# Reshaping an antibody against a Vagococcus fluvialis protein

The target is a saccharopine dehydrogenase NADP-binding domain-containing protein from Vagococcus fluvialis, possibly just one domain of it. Its site combines helices, a strand and adjoining loops.

Target sequence: MKNKLLIIGGHGAVGSIILKDLIRKGIPESKIVIAGRNKEKMAAFIKKEKLAIDYLTLDIHQPVDKEVLKDIRMILMCIDQVGTEFVSELINLKIDYVDIYS

Starting antibody Fv: VH: EVQLVESGGGLVQPGGSLRLSCAASGLTFSNSAISWVRQAPGKGLEWVSVFDSDGDTYNADSVKGRFTISRDNSKNTLYLQMNSLRAEDTAVYYCARHTGVRPFDVWGQGTTVTVSS VL: DIQMTQSPSSLSASVGDRVTITCRASQSDYKYVNWYQQKPGKAPKLLIYADSSLQSGVPSRFSGSGSGTDFTLTISSLQPEDFAIYYCQEIDLVTDRTTFGPGTKVDIK

This is the structural model for those sequences.
């Protein structure tokens, strides 16, 4: 079931602000996933912030495994990126995409 | 919806081998971490082994070098190969799925392994 | 390798009592504590995850609290169906490795 919000860079400076605002506005933590390259930083962020959210290990500069994204309805991009290959893959997966830097 | 079913338990002599299976439905293994957890008669829970969502495996010290966890994605089945079995390996063996911040929210019903002369 | 402890190992209580079970876990930036209930002949059932989050479908009389190394499961008003063995568990959020506490048996007084 596609019902989760993925925040790429959700443990970073910008992403964490957006994440906390979404929770304050009533988005259930069970529907939120953060993504990034560093498992230890994401796990430490989750524990430090006392969050009951998931994380995914994801490098946007690598080919996307569609099984990793199967439950994702929408992606918020909270890191500054170059190139469009990642976004092109999302169109084929019918995942909504919002980039806060562009 | 998500179900785990263990099989392959039985009676085996010390030093013998046995392979347990955990068949999954309603989940895709490529995104899931699944553990084996055992419980000796009248005793507590003991984590045994995990096949994590990144494809890495870890074993408890008590079974290191004797037990091997593996996965067949085409059959959606997890295996525990148990070699050099000892009497203290006698237990009910559960498989359990990790979710979210990693709790075991889905457990199988267990399969019984008895190691006895 | 740090072993988890639980206290008490057993207790007797009456229906309606407030029950508190404690667990000592390792200090870590990467580990959460979870709590499970197990009845005879059954697989464990998740009650509390991520230190203090209540699992869906679990009655609100169950709560989890704690930080650092000391964690507590509380049953605010014990019910007949709550007589069971309770286990704490720590899990590493990076590796998925885990350790269970030795368990606390809650019996009818």
């Amino acid at each position: 079931m596609k019902n989760k919000l993925l925040i790429i860079g959700g443990h970073g400076a910008v992403g964490s602000i957006i994440l906390k605002d979404l929770i304050r506005k009533g988005i259930p933590e069970s529907k939120i996933v953060i993504a990034g390259r560093n498992k230890e930083k994401m796990a430490a962020f989750i524990k430090k912030e006392k969050l009951a959210i998931d994380y995914l290990t994801l490098d946007i500069h690598q080919p996307v495994d569609k099984e990793v994204l199967k439950d994702i309805r929408m992606i918020l991009m909270c890191i500054d990126q170059v190139g469009t290959e990642f976004v092109s893959e999302l169109i084929n997966l019918k995942i909504d995409y919002v980039d806060i830097y562009s | 919806e998500v179900q785990l079913v263990e099989s392959g338990g039985g009676l085996v002599q010390p030093g013998g081998s046995l392979r347990l299976s955990c068949a999954a439905s309603g989940l895709t293994f490529s995104n899931s971490a699944i553990s084996w957890v055992r419980q000796a008669p009248g005793k507590g829970l003991e984590w045994v082994s995990v096949f994590d969502s990144d494809g890495d495996t870890y074993n408890a010290d008590s079974v290191k070098g004797r037990f091997t966890i593996s996965r067949d994605n085409s059959k959606n089945t997890l295996y525990l190969q148990m070699n050099s079995l000892r009497a203290e390996d006698t237990a009910v063996y559960y498989c359990a799925r990790h979710t979210g911040v990693r709790p075991f929210d889905v457990w199988g019903q267990g399969t019984t392994v008895t190691v006895s002369s | 390798d740090i072993q988890m402890t639980q206290s008490p190992s057993s207790l007797s209580a009456s229906v309606g009592d407030r029950v508190t079970i404690t667990c000592r876990a390792s200090q870590s930036d990467y580990k959460y504590v979870n709590w499970y209930q197990q009845k005879p002949g059954k697989a464990p059932k998740l009650l509390i995850y991520a230190d203090s989050s209540l699992q869906s479908g679990v009655p609100s009389r169950f709560s989890g609290s704690g930080s650092g190394t000391d964690f507590t499961l509380t049953i605010s008003s014990l019910q007949p169906e709550d007589f069971a063995i309770y286990y704490c568990q720590e899990i590493d959020l990076v590796t998925d490795r885990t350790t269970f506490g030795p368990g606390t048996k809650v019996d009818i007084k």

All structures and binding changes here are computed by a model, not measured. H: and L: mark the antibody's heavy and light chains, each numbered sequentially; unprefixed residues belong to the target. Each step alters the template, the best design so far.

## The light-chain loops

Will L:S28W/L:V94A let the binder engage the target more strongly? No, far less strongly, the model predicts. In CDR-L1, L:S28 only grazes K47, whereas L:V94 in CDR-L3 rests against K39 and E40 and hydrogen-bonds to K39 through its backbone. Alanine offers less packing surface and tryptophan adds bulk, but the variant has no reliable pose to show which matters.

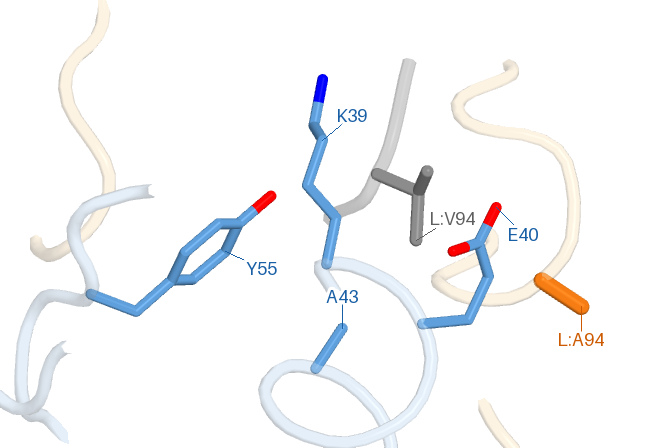
L:V94A near K39, E40, A43 and Y55, overlaid on the template's pose, with the old side chain gray, the new orange and target residues blue. Throughout, dashed lines are the polar contacts of just the one model drawn; the text goes by what most predictions agree on, which may be fewer bonds.

Does L:S28G/L:A50G weaken binding? Yes, predicted binding falls sharply. Glycine removes both the serine near K47 and the CDR-L2 methyl group lying against A52. It may also loosen both loops, though again the model cannot place the binder with confidence.

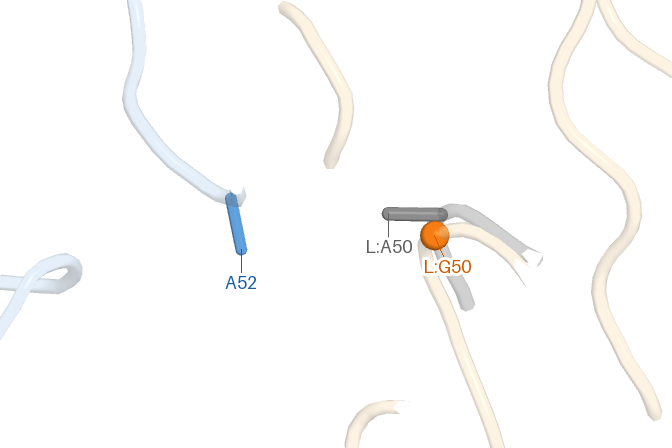
L:A50G beside A52.

Does L:S53Y push affinity up or down? Up, by prediction. This CDR-L2 serine hardly reaches A52. Tyrosine lies against A52 and E29 and hydrogen-bonds to E29 and the K50 backbone, so a long ring with a polar tip seems to suit these target loops. L:Y30 also picks up A43, and L:Y49 picks up A52. This becomes the template.

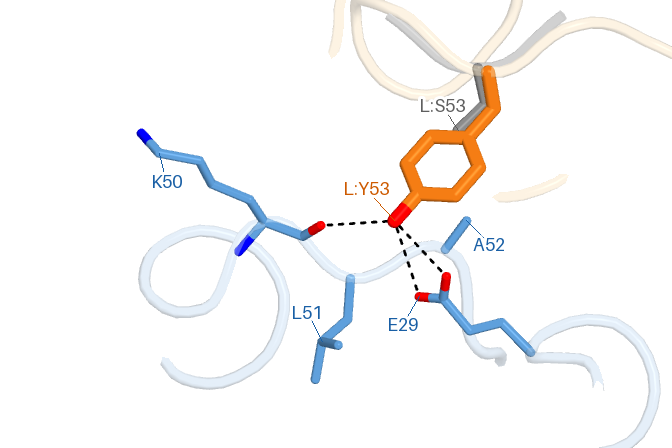
L:S53Y among E29, K50, L51 and A52.

## CDR-H1 and the other loops

Comment on whether H:S30R/H:T99R favors or disfavors binding. It is expected to do neither. H:R30 leans on E67, which serine only brushed. In CDR-H3, H:R99 gives up threonine's hydrogen bond to D54, while the H:V101 backbone gains one. Packing of H:V101 on I53 and L:Y49 on A52 is lost. Gains and losses may cancel, and the template stays.

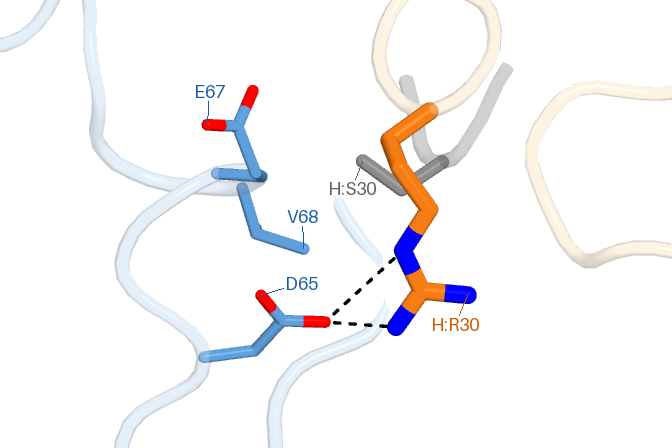
H:S30R near D65, E67 and V68.

Does H:S30A/L:Y30V strengthen or weaken the complex? It weakens the modeled complex greatly. L:Y30 in CDR-L1 spreads across the helix at E40, A43 and A44; valine reaches only A43, and L:Y49 slips off A52. Since H:S30 makes little contact, the missing ring is the likelier cause, although the pair is not separated.

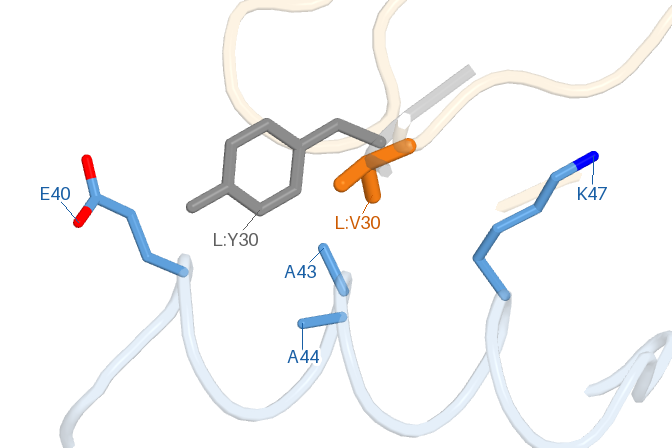
L:Y30V against E40, A43, A44 and K47.

Does H:T99V/L:Y53A render the binder less effective? Yes, far less effective in the prediction. Valine resembles threonine in shape but lacks a hydroxyl, and the hydrogen bond to D54 disappears. L:A53 surrenders tyrosine's bonds to E29 and K50 and scarcely meets A52, while L:Y30 leaves A43. Either substitution could contribute.

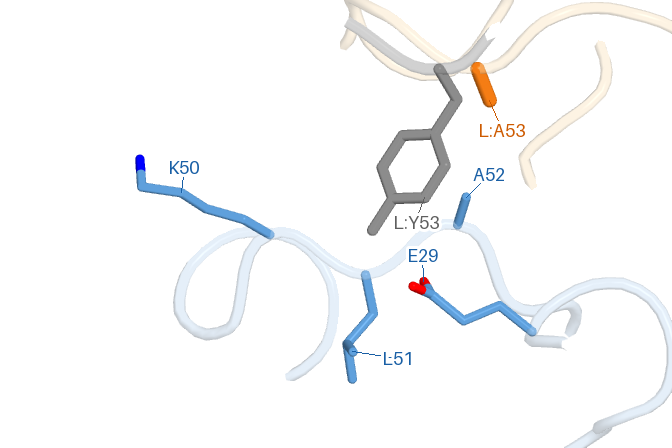
L:Y53A with E29, K50, L51 and A52.

Will H:S30R/H:R102L make the binder engage more strongly? No, computed binding is weaker. H:R30 now packs against D65 and E67 and forms a salt bridge with D65, and H:T28 gains a hydrogen bond to K70. In CDR-H3, however, H:R102 rests on the target's S30, and leucine finds no lasting contact. That loss may outweigh the new charge pair.

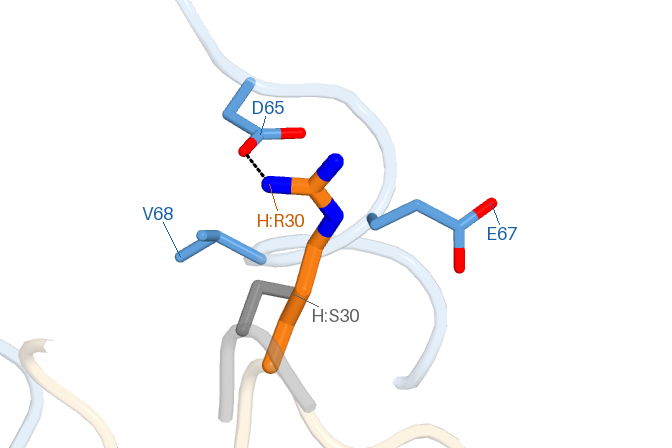
H:S30R beside D65, E67 and V68.

Does H:N31V/H:D52N weaken binding? No, it is predicted to strengthen it. H:31 trades hydrogen bonds to the backbones of E67 and V68 for nonpolar packing on V68. In CDR-H2, H:52 loses its charge and remains at the edge of K39. H:T28 gains a bond to K70, while H:V101 leaves I53. Valine against valine is a plausible benefit, but neither substitution is tested alone. Both enter the template.

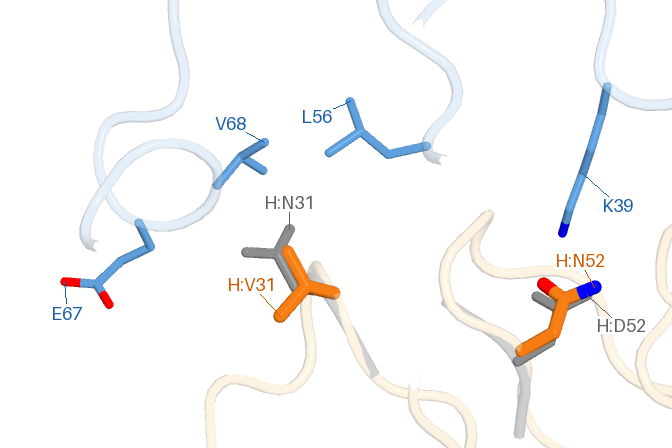
H:N31V/H:D52N with K39, L56, E67 and V68.

## Around A52, K39 and K47

In your view, does L:Y53L move affinity up or down? Down, according to the model. Leucine only skims A52 and cannot replace the hydrogen bonds to E29 and K50. L:K31 also ends up near the like charge of K47. Taken with serine and alanine at L:53, this suggests that the position needs tyrosine's reach and hydroxyl, beyond simple hydrophobicity.

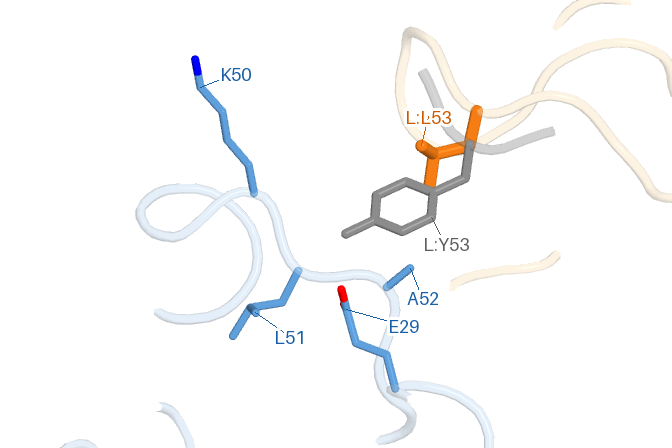
L:Y53L near E29, K50, L51 and A52.

Does H:S53E favor or disfavor binding? Neither, as computed. The CDR-H2 serine is barely in reach of K39; glutamate forms a salt bridge with it, and H:V101 regains I53. K39 already pairs with H:D54 in the starting design, so another acid may merely repay the cost of shedding water. The template is unchanged.

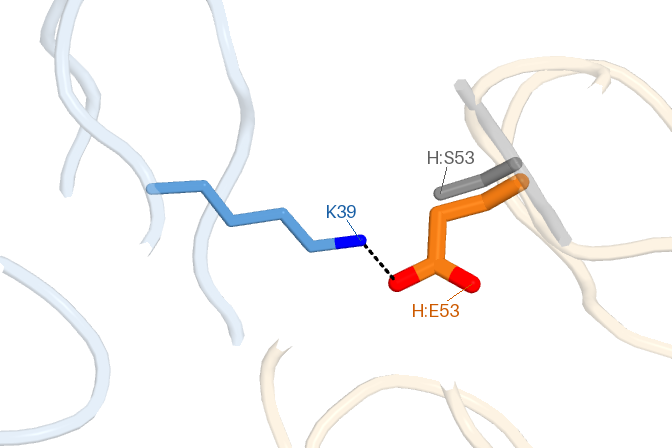
H:S53E beside K39.

Does L:Y32N strengthen or weaken the complex? The prediction is that it weakens it. This CDR-L1 tyrosine lies along I46 and K47 and hydrogen-bonds to the backbones of I46 and L51. Asparagine offers only a bond to K47. Although H:V101 recovers I53, a short amide apparently cannot replace a ring that both fills space and reaches the backbone.

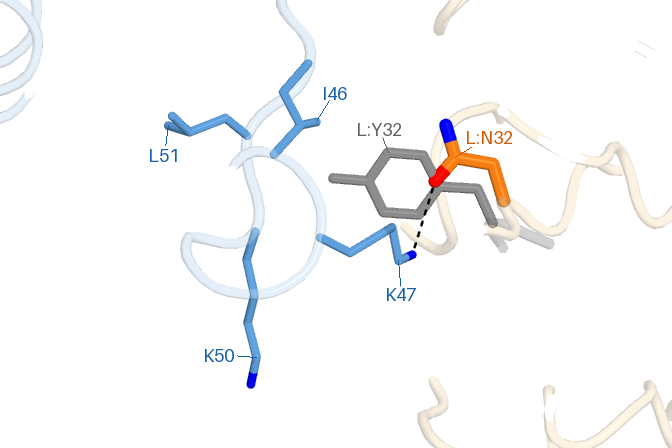
L:Y32N among I46, K47, K50 and L51.

Does L:Y32P/L:Y49L make the binder less effective? Yes, predicted binding is much poorer. Proline loses the same packing and backbone bonds, hardly meets K47 and may distort the loop. Framework position L:49 stays marginal to A52 with either side chain. The result fits a need for L:Y32, though leucine may share the responsibility.

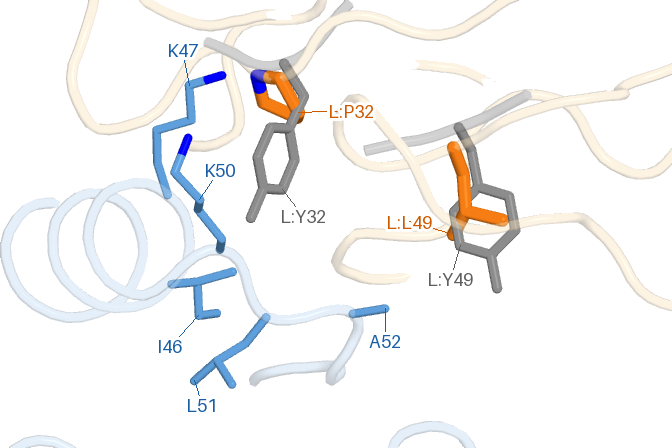
L:Y32P/L:Y49L with I46, K47, K50, L51 and A52.

## The heavy-chain loops and their neighbors

Will H:T28V let the binder hold the target more strongly? No, about as strongly, in the model. Valine keeps this CDR-H1 position against E67 but drops the hydrogen bond to K70, which therefore seems to be worth little. The template keeps threonine.

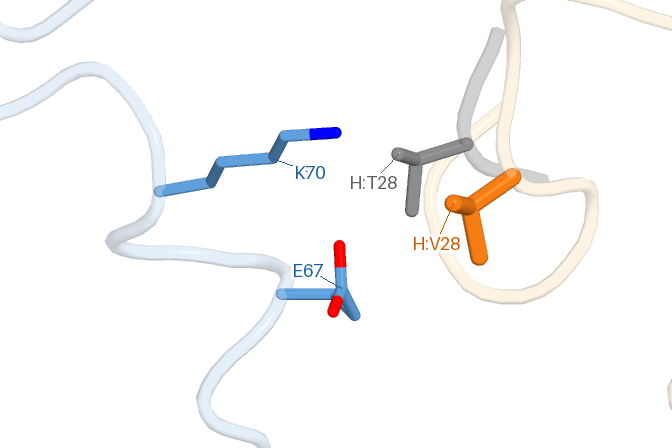
H:T28V near E67 and K70.

Does H:G100L/L:Y49M weaken binding? Yes, the expected loss is large. H:G100 in CDR-H3 sits at the fringe of D54 and Y55, and L:Y49 at the fringe of A52. Leucine might crowd the target strand or restrict the loop, and losing the framework ring might unsettle its neighbors. With no dependable pose, both ideas remain guesses.

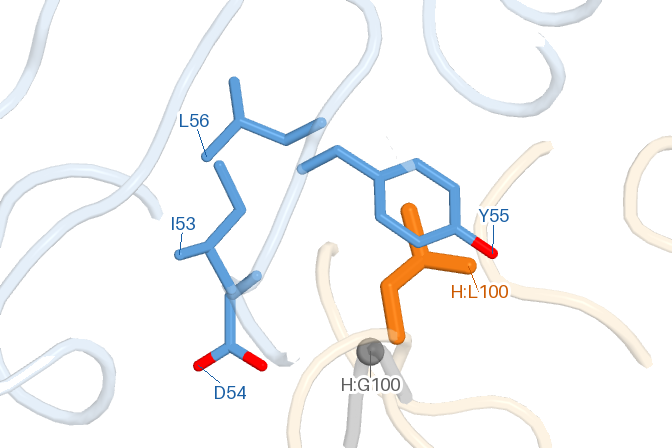
H:G100L overlaid on the template's pose beside I53, D54, Y55 and L56.

Would you say H:Y58E/L:D29S pushes affinity up or down? Down, the model suggests. H:58 in CDR-H2 has no persistent target contact before or after. L:D29 in CDR-L1 grazes A43, A44 and K47, and serine only K47. H:D54 also stops packing against K39. These small changes do not clearly explain the decline.

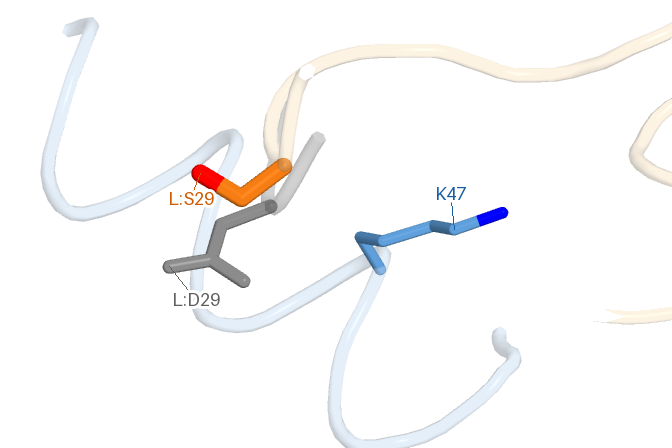
L:D29S beside K47.

Comment on whether H:H98R/H:V101I favors or disfavors binding. It favors predicted binding. In CDR-H3, H:H98 has no steady partner, whereas the longer arginine hydrogen-bonds to Y55. H:101 shifts from packing on A52 and Y55 to packing on A52 and I53, with a backbone hydrogen bond to D54. H:S30 also gains a bond to D65. The loop appears to fit the strand better, with credit going to the pair, and both are kept.

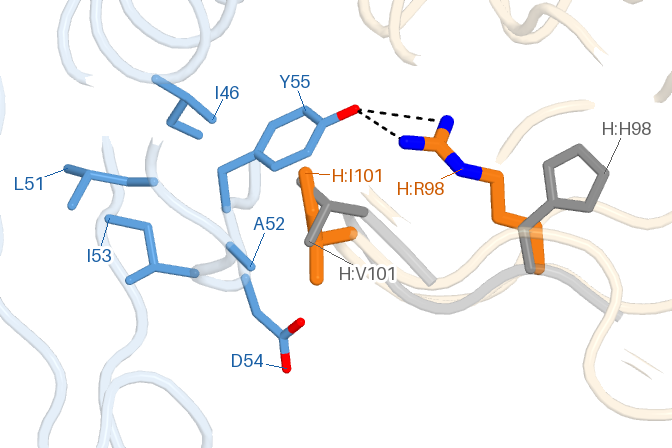
H:H98R/H:V101I along I46, L51, A52, I53, D54 and Y55.

## The whole interface

The best design carries H:N31V/H:D52N/H:H98R/H:V101I/L:S53Y. It is predicted to bind far better than the starting antibody, with a confidently modeled interface.

Final sequence: VH: EVQLVESGGGLVQPGGSLRLSCAASGLTFSVSAISWVRQAPGKGLEWVSVFNSDGDTYNADSVKGRFTISRDNSKNTLYLQMNSLRAEDTAVYYCARRTGIRPFDVWGQGTTVTVSS VL: DIQMTQSPSSLSASVGDRVTITCRASQSDYKYVNWYQQKPGKAPKLLIYADSYLQSGVPSRFSGSGSGTDFTLTISSLQPEDFAIYYCQEIDLVTDRTTFGPGTKVDIK

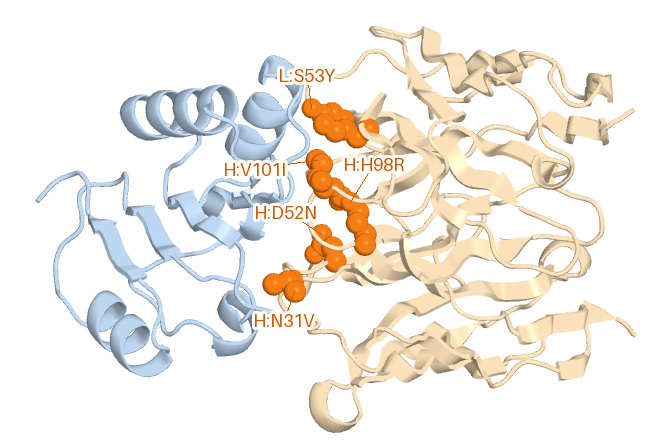
The final complex, with the target pale blue, the binder pale orange and side chains that differ from the start as orange spheres.

The predictions favor tyrosines at L:32 and L:53, where rings pack against the target and hydroxyls can reach its backbone or E29. Single substitutions support both. Paired substitutions add weaker support for a ring at L:30 against the helix, valine at H:31 against V68, and arginine at H:98 with isoleucine at H:101 along the stretch from A52 to Y55. In the final model, acids meet the target's lysines: H:D54 and L:D96 pair with K39, and L:D51 with K47. L:L93 and L:V94 add nonpolar packing and backbone bonds.

The predictions argue against shrinking those tyrosines. They also counsel caution over trimming L:V94 or L:A50, enlarging H:G100, or replacing L:S28, L:Y49 or H:R102, although each was changed only alongside another position. Extra peripheral salt bridges bring no evident predicted gain, so the favored designs combine close packing with well-placed hydrogen bonds.